A cysteine in a helix, with a histidine and a tryptophan nearby, marked the site on the target, an isochorismatase-like domain-containing protein from Elstera. Most of the remaining site was loops. The binder was a helical miniprotein of 70 residues. All structures and outcomes here came from a structural model and remain plausible but untested predictions.

Target sequence: MPRAALLLIDFQNAVFEPPAAKAEDADAILGHLTRLQAAARAAGVPVVMVQHEEAGGEWERGTDTWAWPAAIAPQPGDHLISKESCDAFRDTELAAVLAKLGVTDLYVCGYATEFCLDTSIRRAASDGFRVKVIADAQTTRNRPHLSAAALRQHHLWVWENMSVKDNPIGITETAAVIGAWKG

Starting binder: SRWRAFVDAQMERFSDEEALRELRRRARELGSPQLQAELGDDSDDDVSRFSRESLEDAFAVLYVQSGRYV

A model of the two together, with the target as the first chain:
């Protein structure tokens, strides 16, 4: 039997800082994440939250910018993972937690499109998870060479069209996911 | 926060005219079309079209675009 999990990556307070360079659509995406977490919990779908940490900056453990936004703070029963690399599986308990939960289907959301999300999405698909990216619940910042909008559009296209034999990556949206989990 | 400390330090160090010049230099070195378009180049010497707040915001953008990506 397929079993879903919501995999929420790195959407920590740092995403809103500095305000002049906050991630694209960050306020709207925070709303989508709140709704996704509630729908997942109500449906018995595990909420797996991956928190990035890195010394010496906005991602330093224990700082306000490292913390989760209050609206999506972990709740009892959620599964919490800490990571120090773009790949959420690297040197973490993520694979073991997902295996214990019997998860086969990952609904991926969070930050950042071309870094932690891209790395973790490709790793998960290559490892045999059925991956669905929640397009309106993932984002990045404007980068030196490309806008956030261009990066988001490009990566959604790549994921949807890249070859993962017999296990293609799917693209979905918040409303569809919530609708499916209401069941 | 580190970005706020960075921005405050720049604005304390530079007059508005000096800040604009420094931002343009850094934007060119970084190769950021966004910052270059927003800031213009040295042939545009009308500093008055940049408020102090807009210069602070530009340093904040520079900070982010110069740092590590997650």
């Amino acid at each position: 039997m397929p079993r879903a999990a919501l995999l929420l990556i790195d959407f920590q307070n740092a995403v809103f800082e500095p305000p002049a360079a906050k991630a694209e659509d960050a306020d709207a995406i925070l709303g989508h994440l709140t709704r996704l977490q509630a729908a997942a919990r109500a449906a018995g779908v595990p909420v797996v939250m991956v928190q990035h940490e890195e010394a010496g900056g906005e991602w330093e453990r224990g700082t306000d910018t490292w913390a989760w936004p209050a609206a999506i703070a972990p709740q009892p029963g959620d599964h919490l993972i800490s990571k120090e690399s773009c790949d959420a599986f690297r040197d973490t308990e993520l694979a073991a937690v997902l295996a214990k939960l019997g998860v086969t289907d990952l609904y991926v959301c969070g930050y950042a499109t071309e870094f932690c999300l891209d790395t973790s999405i490709r790793r998960a698909a290559s490892d045999g998870f059925r991956v669905k990216v929640i397009a309106d619940a993932q984002t990045t910042r404007n980068r030196p060479h490309l806008s956030a909008a261009a990066l988001r559009q490009h990566h959604l296209w790549v994921w949807e069209n890249m070859s993962v034999k017999d296990n293609p990556i799917g693209i979905t949206e918040t409303a569809a996911v919530i609708g499916a989990w209401k069941g | 926060s580190r970005w706020r400390a960075f921005v405050d330090a720049q604005m304390e160090r530079f007059s508005d005219e000096e800040a604009l010049r420094e931002l343009r230099r850094r934007a060119r070195e970084l190769g950021s079309p966004q910052l270059q378009a927003e800031l213009g180049d040295d042939s545009d010497d009308d500093v008055s079209r940049f408020s102090r707040e807009s210069l602070e915001d530009a340093f904040a953008v520079l900070y982010v675009q110069s740092g590590r990506y997650v």

The first mutant carried p.Ala60Met in the binder's fourth helix, where alanine rested on target Pro18. The mutation was predicted to impair binding severely and was dropped. Methionine also reached target Ala20, but binder Asp57 lost that residue, and binder Trp3 stopped packing on target Glu58. Despite gains elsewhere, the longer side chain may have fitted poorly among its existing neighbours.

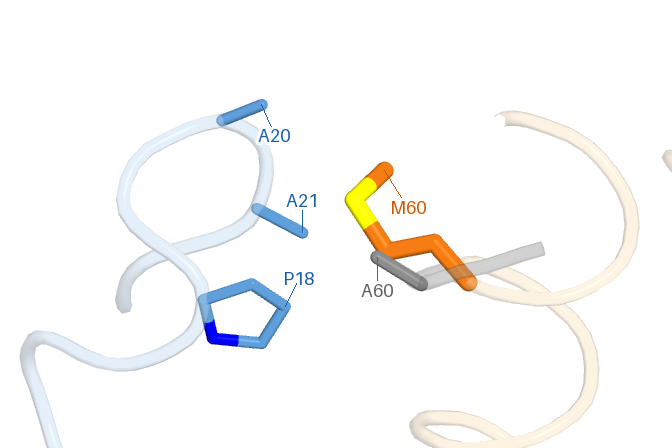
Close-up of p.Ala60Met by target Pro18, Ala20 and Ala21, with the old side chain gray, the new one orange and target residues blue. These views use one predicted model apiece and draw its polar contacts as dashes; the text goes by what most predictions agree on, which may be fewer bonds.

In the first helix, p.Trp3Ile replaced a tryptophan that hydrogen-bonded to target Glu17 and lay against Pro18, Pro19 and Glu58. This was computed to be highly unfavorable. The binder could no longer be placed reliably, perhaps because isoleucine has neither the broad ring nor its hydrogen-bond donor.

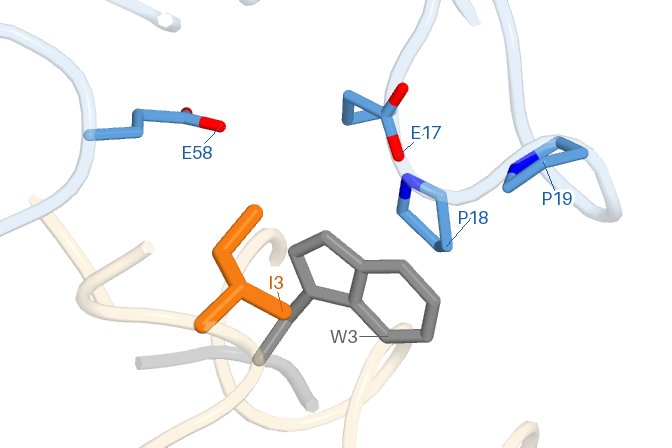
p.Trp3Ile beside target Glu17, Pro18, Pro19 and Glu58.

Binder Pro33, in the third helix, only grazed target Pro144 and His145. The mutation p.Pro33Leu was predicted to improve binding, and this mutant became the best design so far. Leucine packed on His145, and its backbone hydrogen-bonded to that of Pro144. Proline lacks an amide hydrogen, so removing it probably allowed the backbones to pair.

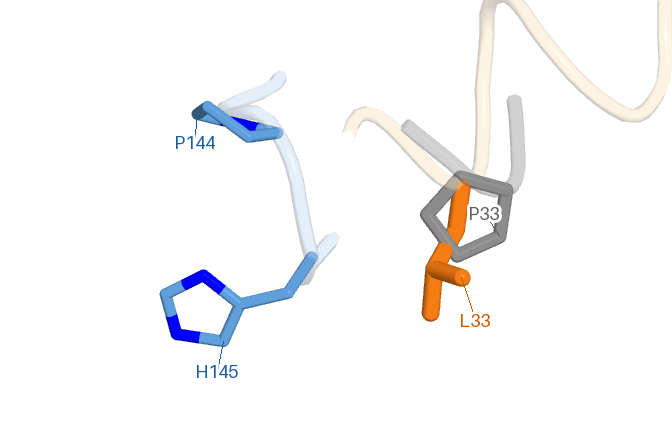
p.Pro33Leu beside target Pro144 and His145.

The next mutant combined p.Gly31Val and p.Val70Met. Loop residue Gly31 brushed target Pro144, while the terminal Val70 nestled among target His52, Trp59, Tyr111 and Cys116, with backbone hydrogen bonds to Ala112 and Cys116. The pair was predicted to be very harmful, and no dependable binding arrangement emerged. Valine may have strained the glycine loop, or methionine may have overfilled the pocket.

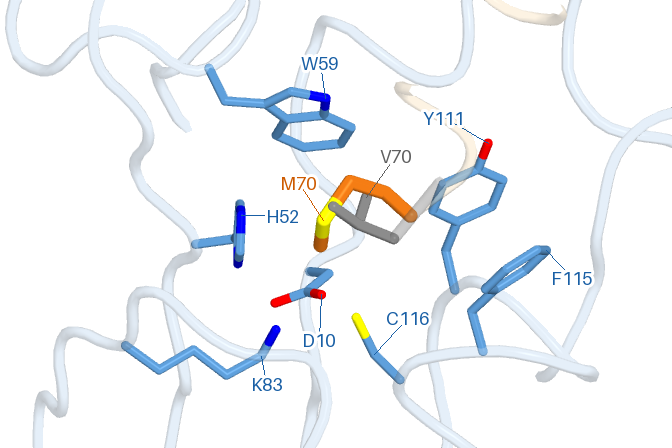
p.Val70Met among target residues including His52, Trp59, Tyr111 and Cys116.

At the binder's other end, p.Ser1Thr changed a residue that hardly met target Glu17. It was predicted to be harmless but no improvement, so serine stayed. Threonine merely skimmed target Glu17, Glu58 and Thr65, suggesting a peripheral position.

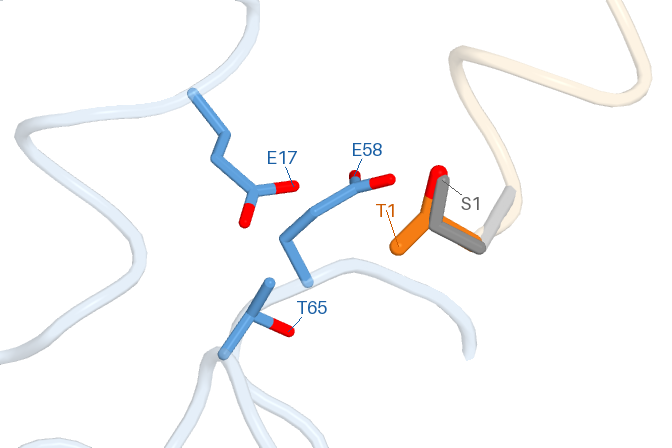
p.Ser1Thr near target Glu17, Glu58 and Thr65.

Another mutant paired p.Gly31Phe, at the glycine beside target Pro144, with p.Arg68Lys, at a loop arginine salt-bridged to target Glu54. Together they were computed to be strongly unfavorable. The model found no convincing placement for the binder. Both mutants lacking Gly31 had now fared this way, casting suspicion on its replacement, though each carried a second mutation. Lysine keeps arginine's charge but has less reach.

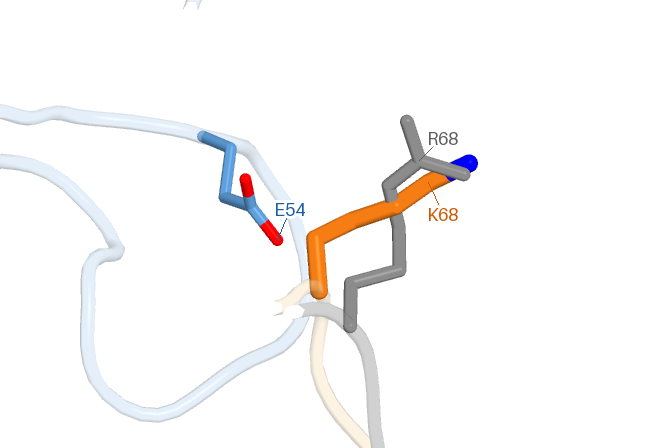
p.Arg68Lys beside target Glu54.

The mutations p.Trp3Tyr and p.Gln65Glu altered the tryptophan on target Pro18 and Pro19, and a fourth-helix glutamine that touched target Pro144 and hydrogen-bonded to the Asn142 backbone. This mutant was predicted to impair binding greatly. Tyrosine kept the bond to Glu17 but missed Pro19, glutamate lost the bond to Asn142, and binder Leu30 left Pro144. Either the smaller ring or the loss of glutamine's amide donor could have been responsible.

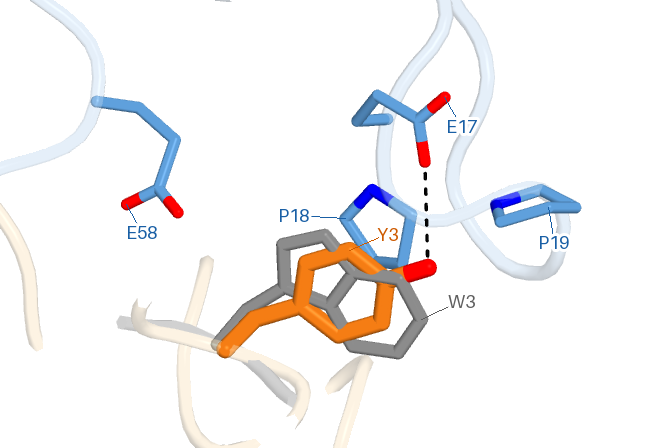
p.Trp3Tyr beside target Glu17, Pro18, Pro19 and Glu58.

In the binder's tail, p.Tyr69Gln replaced a ring lying against target Phe115 and Arg143. The change was predicted to be helpful and joined Leu33 in the best design so far. Glutamine kept both contacts and added a hydrogen bond to Arg143, which likely outweighed the loss of binder Val70's backbone bond to target Ala112.

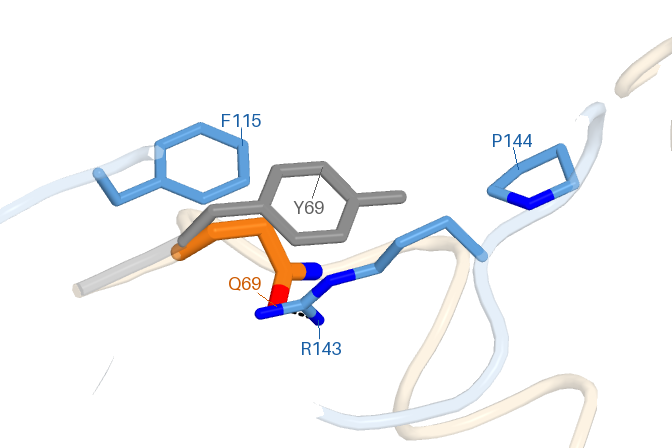
p.Tyr69Gln beside target Phe115, Arg143 and Pro144.

Next came p.Arg28Ala with p.Gln34Glu. Arg28, in the second helix, had no lasting target contact, and Gln34, in the third, bonded backbone to backbone with target Pro144. The pair was computed to be neutral and was not kept. Ala28 made no steady contact either, while Glu34 instead packed on and hydrogen-bonded to target Asn142, perhaps an even trade.

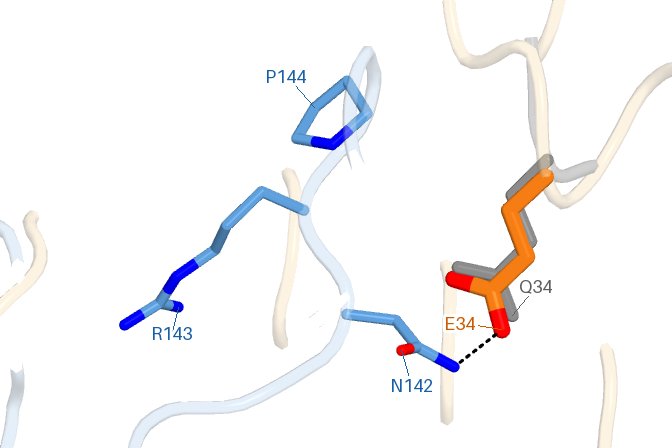
p.Gln34Glu beside target Asn142, Arg143 and Pro144.

The mutations p.Arg2Leu and p.Trp3Arg changed adjacent first-helix residues. Arg2 had packed on target Gly56 and Gly57, hydrogen-bonded to Gly56 and Glu58, and salt-bridged to Glu60, while Trp3 covered Pro18 and Pro19. Binding was predicted to be badly impaired. Leu2 retained only packing on Gly56. Arg3 formed salt bridges with Glu17 and Glu58 but missed Pro19, and binder Tyr63 lost Glu58. The new charge pairs apparently could not repay these losses, though the two mutations' shares were unknown.

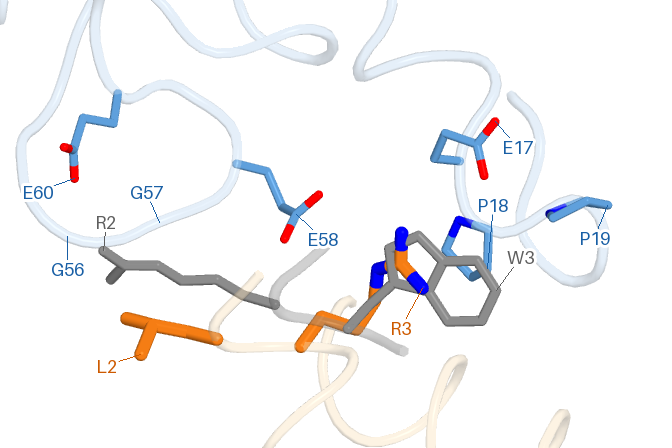
p.Arg2Leu and p.Trp3Arg beside target residues including Glu17, Pro18, Gly56, Glu58 and Glu60.

Binder Val64, in the fourth helix, sat against target Pro18, Ala21 and Arg141. The mutation p.Val64Tyr was predicted to be very harmful. Tyrosine reached target Glu17 and Glu58 but lost Ala21, and binder Asp57 and Val61 both came off target Ala20. The ring probably propped the helix away from this loop.

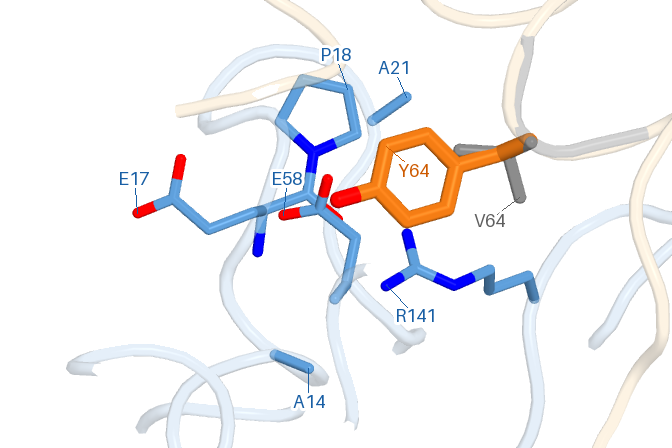
p.Val64Tyr among target residues including Glu17, Pro18, Ala21, Glu58 and Arg141.

With p.Leu33Phe, a ring replaced the leucine that packed on target His145 and bonded to the Pro144 backbone. Binding was predicted to be essentially unchanged, and leucine stayed. Phenylalanine preserved both interactions, consistent with the backbone mattering more here than side-chain shape.

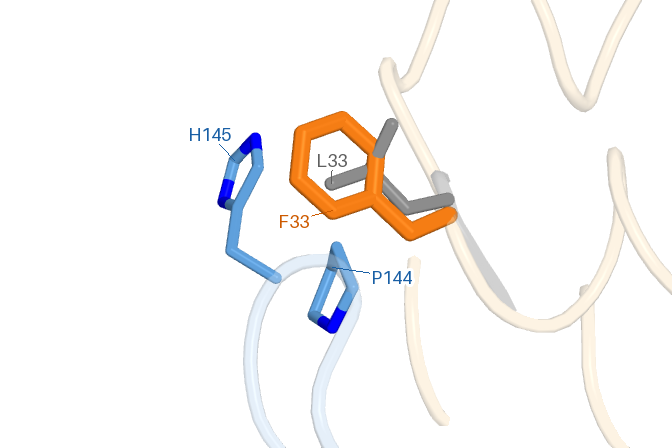
p.Leu33Phe beside target Pro144 and His145.

Next door, p.Gln34Asp changed the glutamine whose backbone bonded to target Pro144. This was computed to be neither favorable nor unfavorable and was set aside. Aspartate kept the bond, which presumably needed no particular side chain.

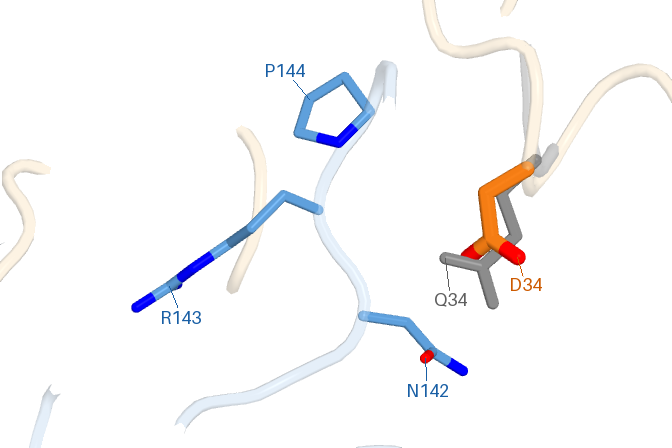
p.Gln34Asp beside target Asn142, Arg143 and Pro144.

The mutation p.Gln69Ile replaced the tail glutamine that touched target Phe115 and hydrogen-bonded to Arg143. It was predicted to impair binding, so glutamine remained. Like the original tyrosine, isoleucine packed on both residues without the hydrogen bond, supporting the inference that this bond was glutamine's advantage.

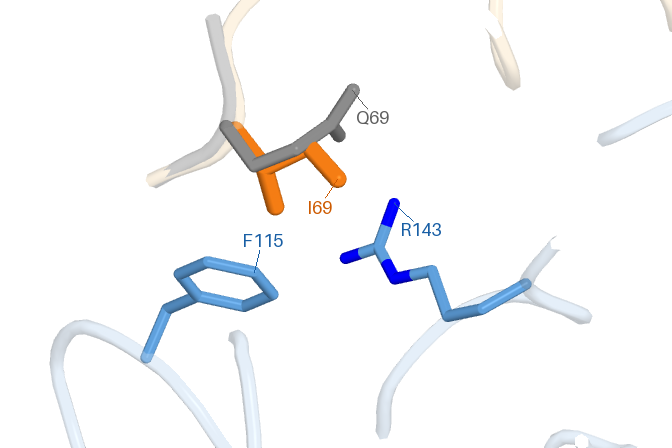
p.Gln69Ile beside target Phe115 and Arg143.

A further mutant combined p.Ala60Met and p.Val64Ala, one helical turn apart. Both original residues touched target Pro18, and Val64 also met Ala21 and Arg141. The pair was computed to be favorable and was kept. Met60 covered Pro18 and Ala20, while Ala64 touched only Pro18. Since methionine alone had been predicted to be very harmful, shrinking its neighbour may have made room for it. However, Ala64 was never tried alone, and Leu33 and Gln69 had arrived in the meantime.

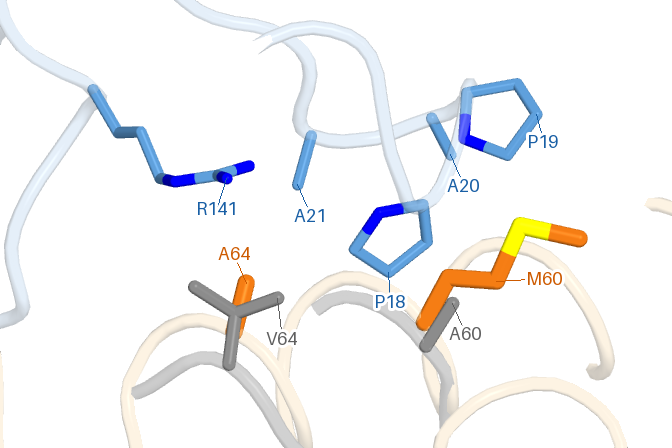
p.Ala60Met and p.Val64Ala beside target Pro18, Pro19, Ala20, Ala21 and Arg141.

That mutant was the best design overall, carrying p.Pro33Leu, p.Ala60Met, p.Val64Ala and p.Tyr69Gln. It was predicted to bind far better than the starting design, with a confidently modelled interface.

Final binder: SRWRAFVDAQMERFSDEEALRELRRRARELGSLQLQAELGDDSDDDVSRFSRESLEDAFMVLYAQSGRQV

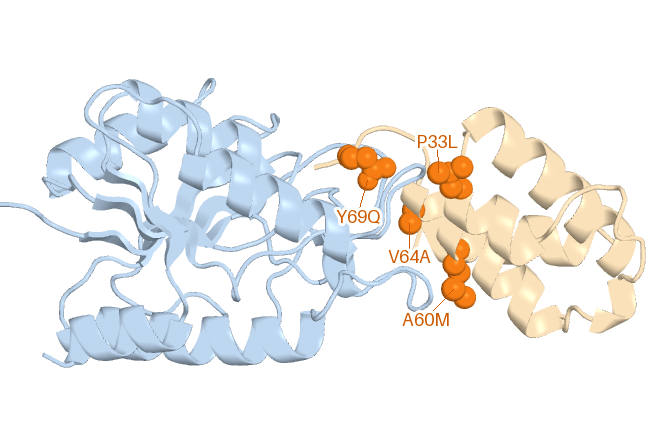
The final complex, with the target pale blue, the binder pale orange and side chains that differ from the start as orange spheres.

The predictions favored a broad ring with a hydrogen-bond donor at binder position 3, where tryptophan covered target Pro18 and Pro19 and bonded to Glu17. Binder Arg2 and Tyr63 supplied hydrogen bonds to the target's Gly56 to Glu58 loop. Over target Pro18 and Ala20, the model preferred methionine at binder position 60 paired with a small alanine at 64. It disfavored tyrosine at 64, and methionine at 60 in the starting design, where 64 was valine.

Along target Pro144 and His145, the predictions favored backbone pairing, with leucine or phenylalanine rather than proline at binder position 33, while position 34 tolerated acidic residues. In the tail, they favored a polar glutamine at 69, able to bond to target Arg143, over tyrosine or isoleucine, and a compact valine at 70 held the pocket by target Cys116. Replacing binder Trp3 looked best avoided. So did replacing Arg2, Gly31, Gln65, Arg68 or Val70, though with less certainty, because those were changed only in pairs.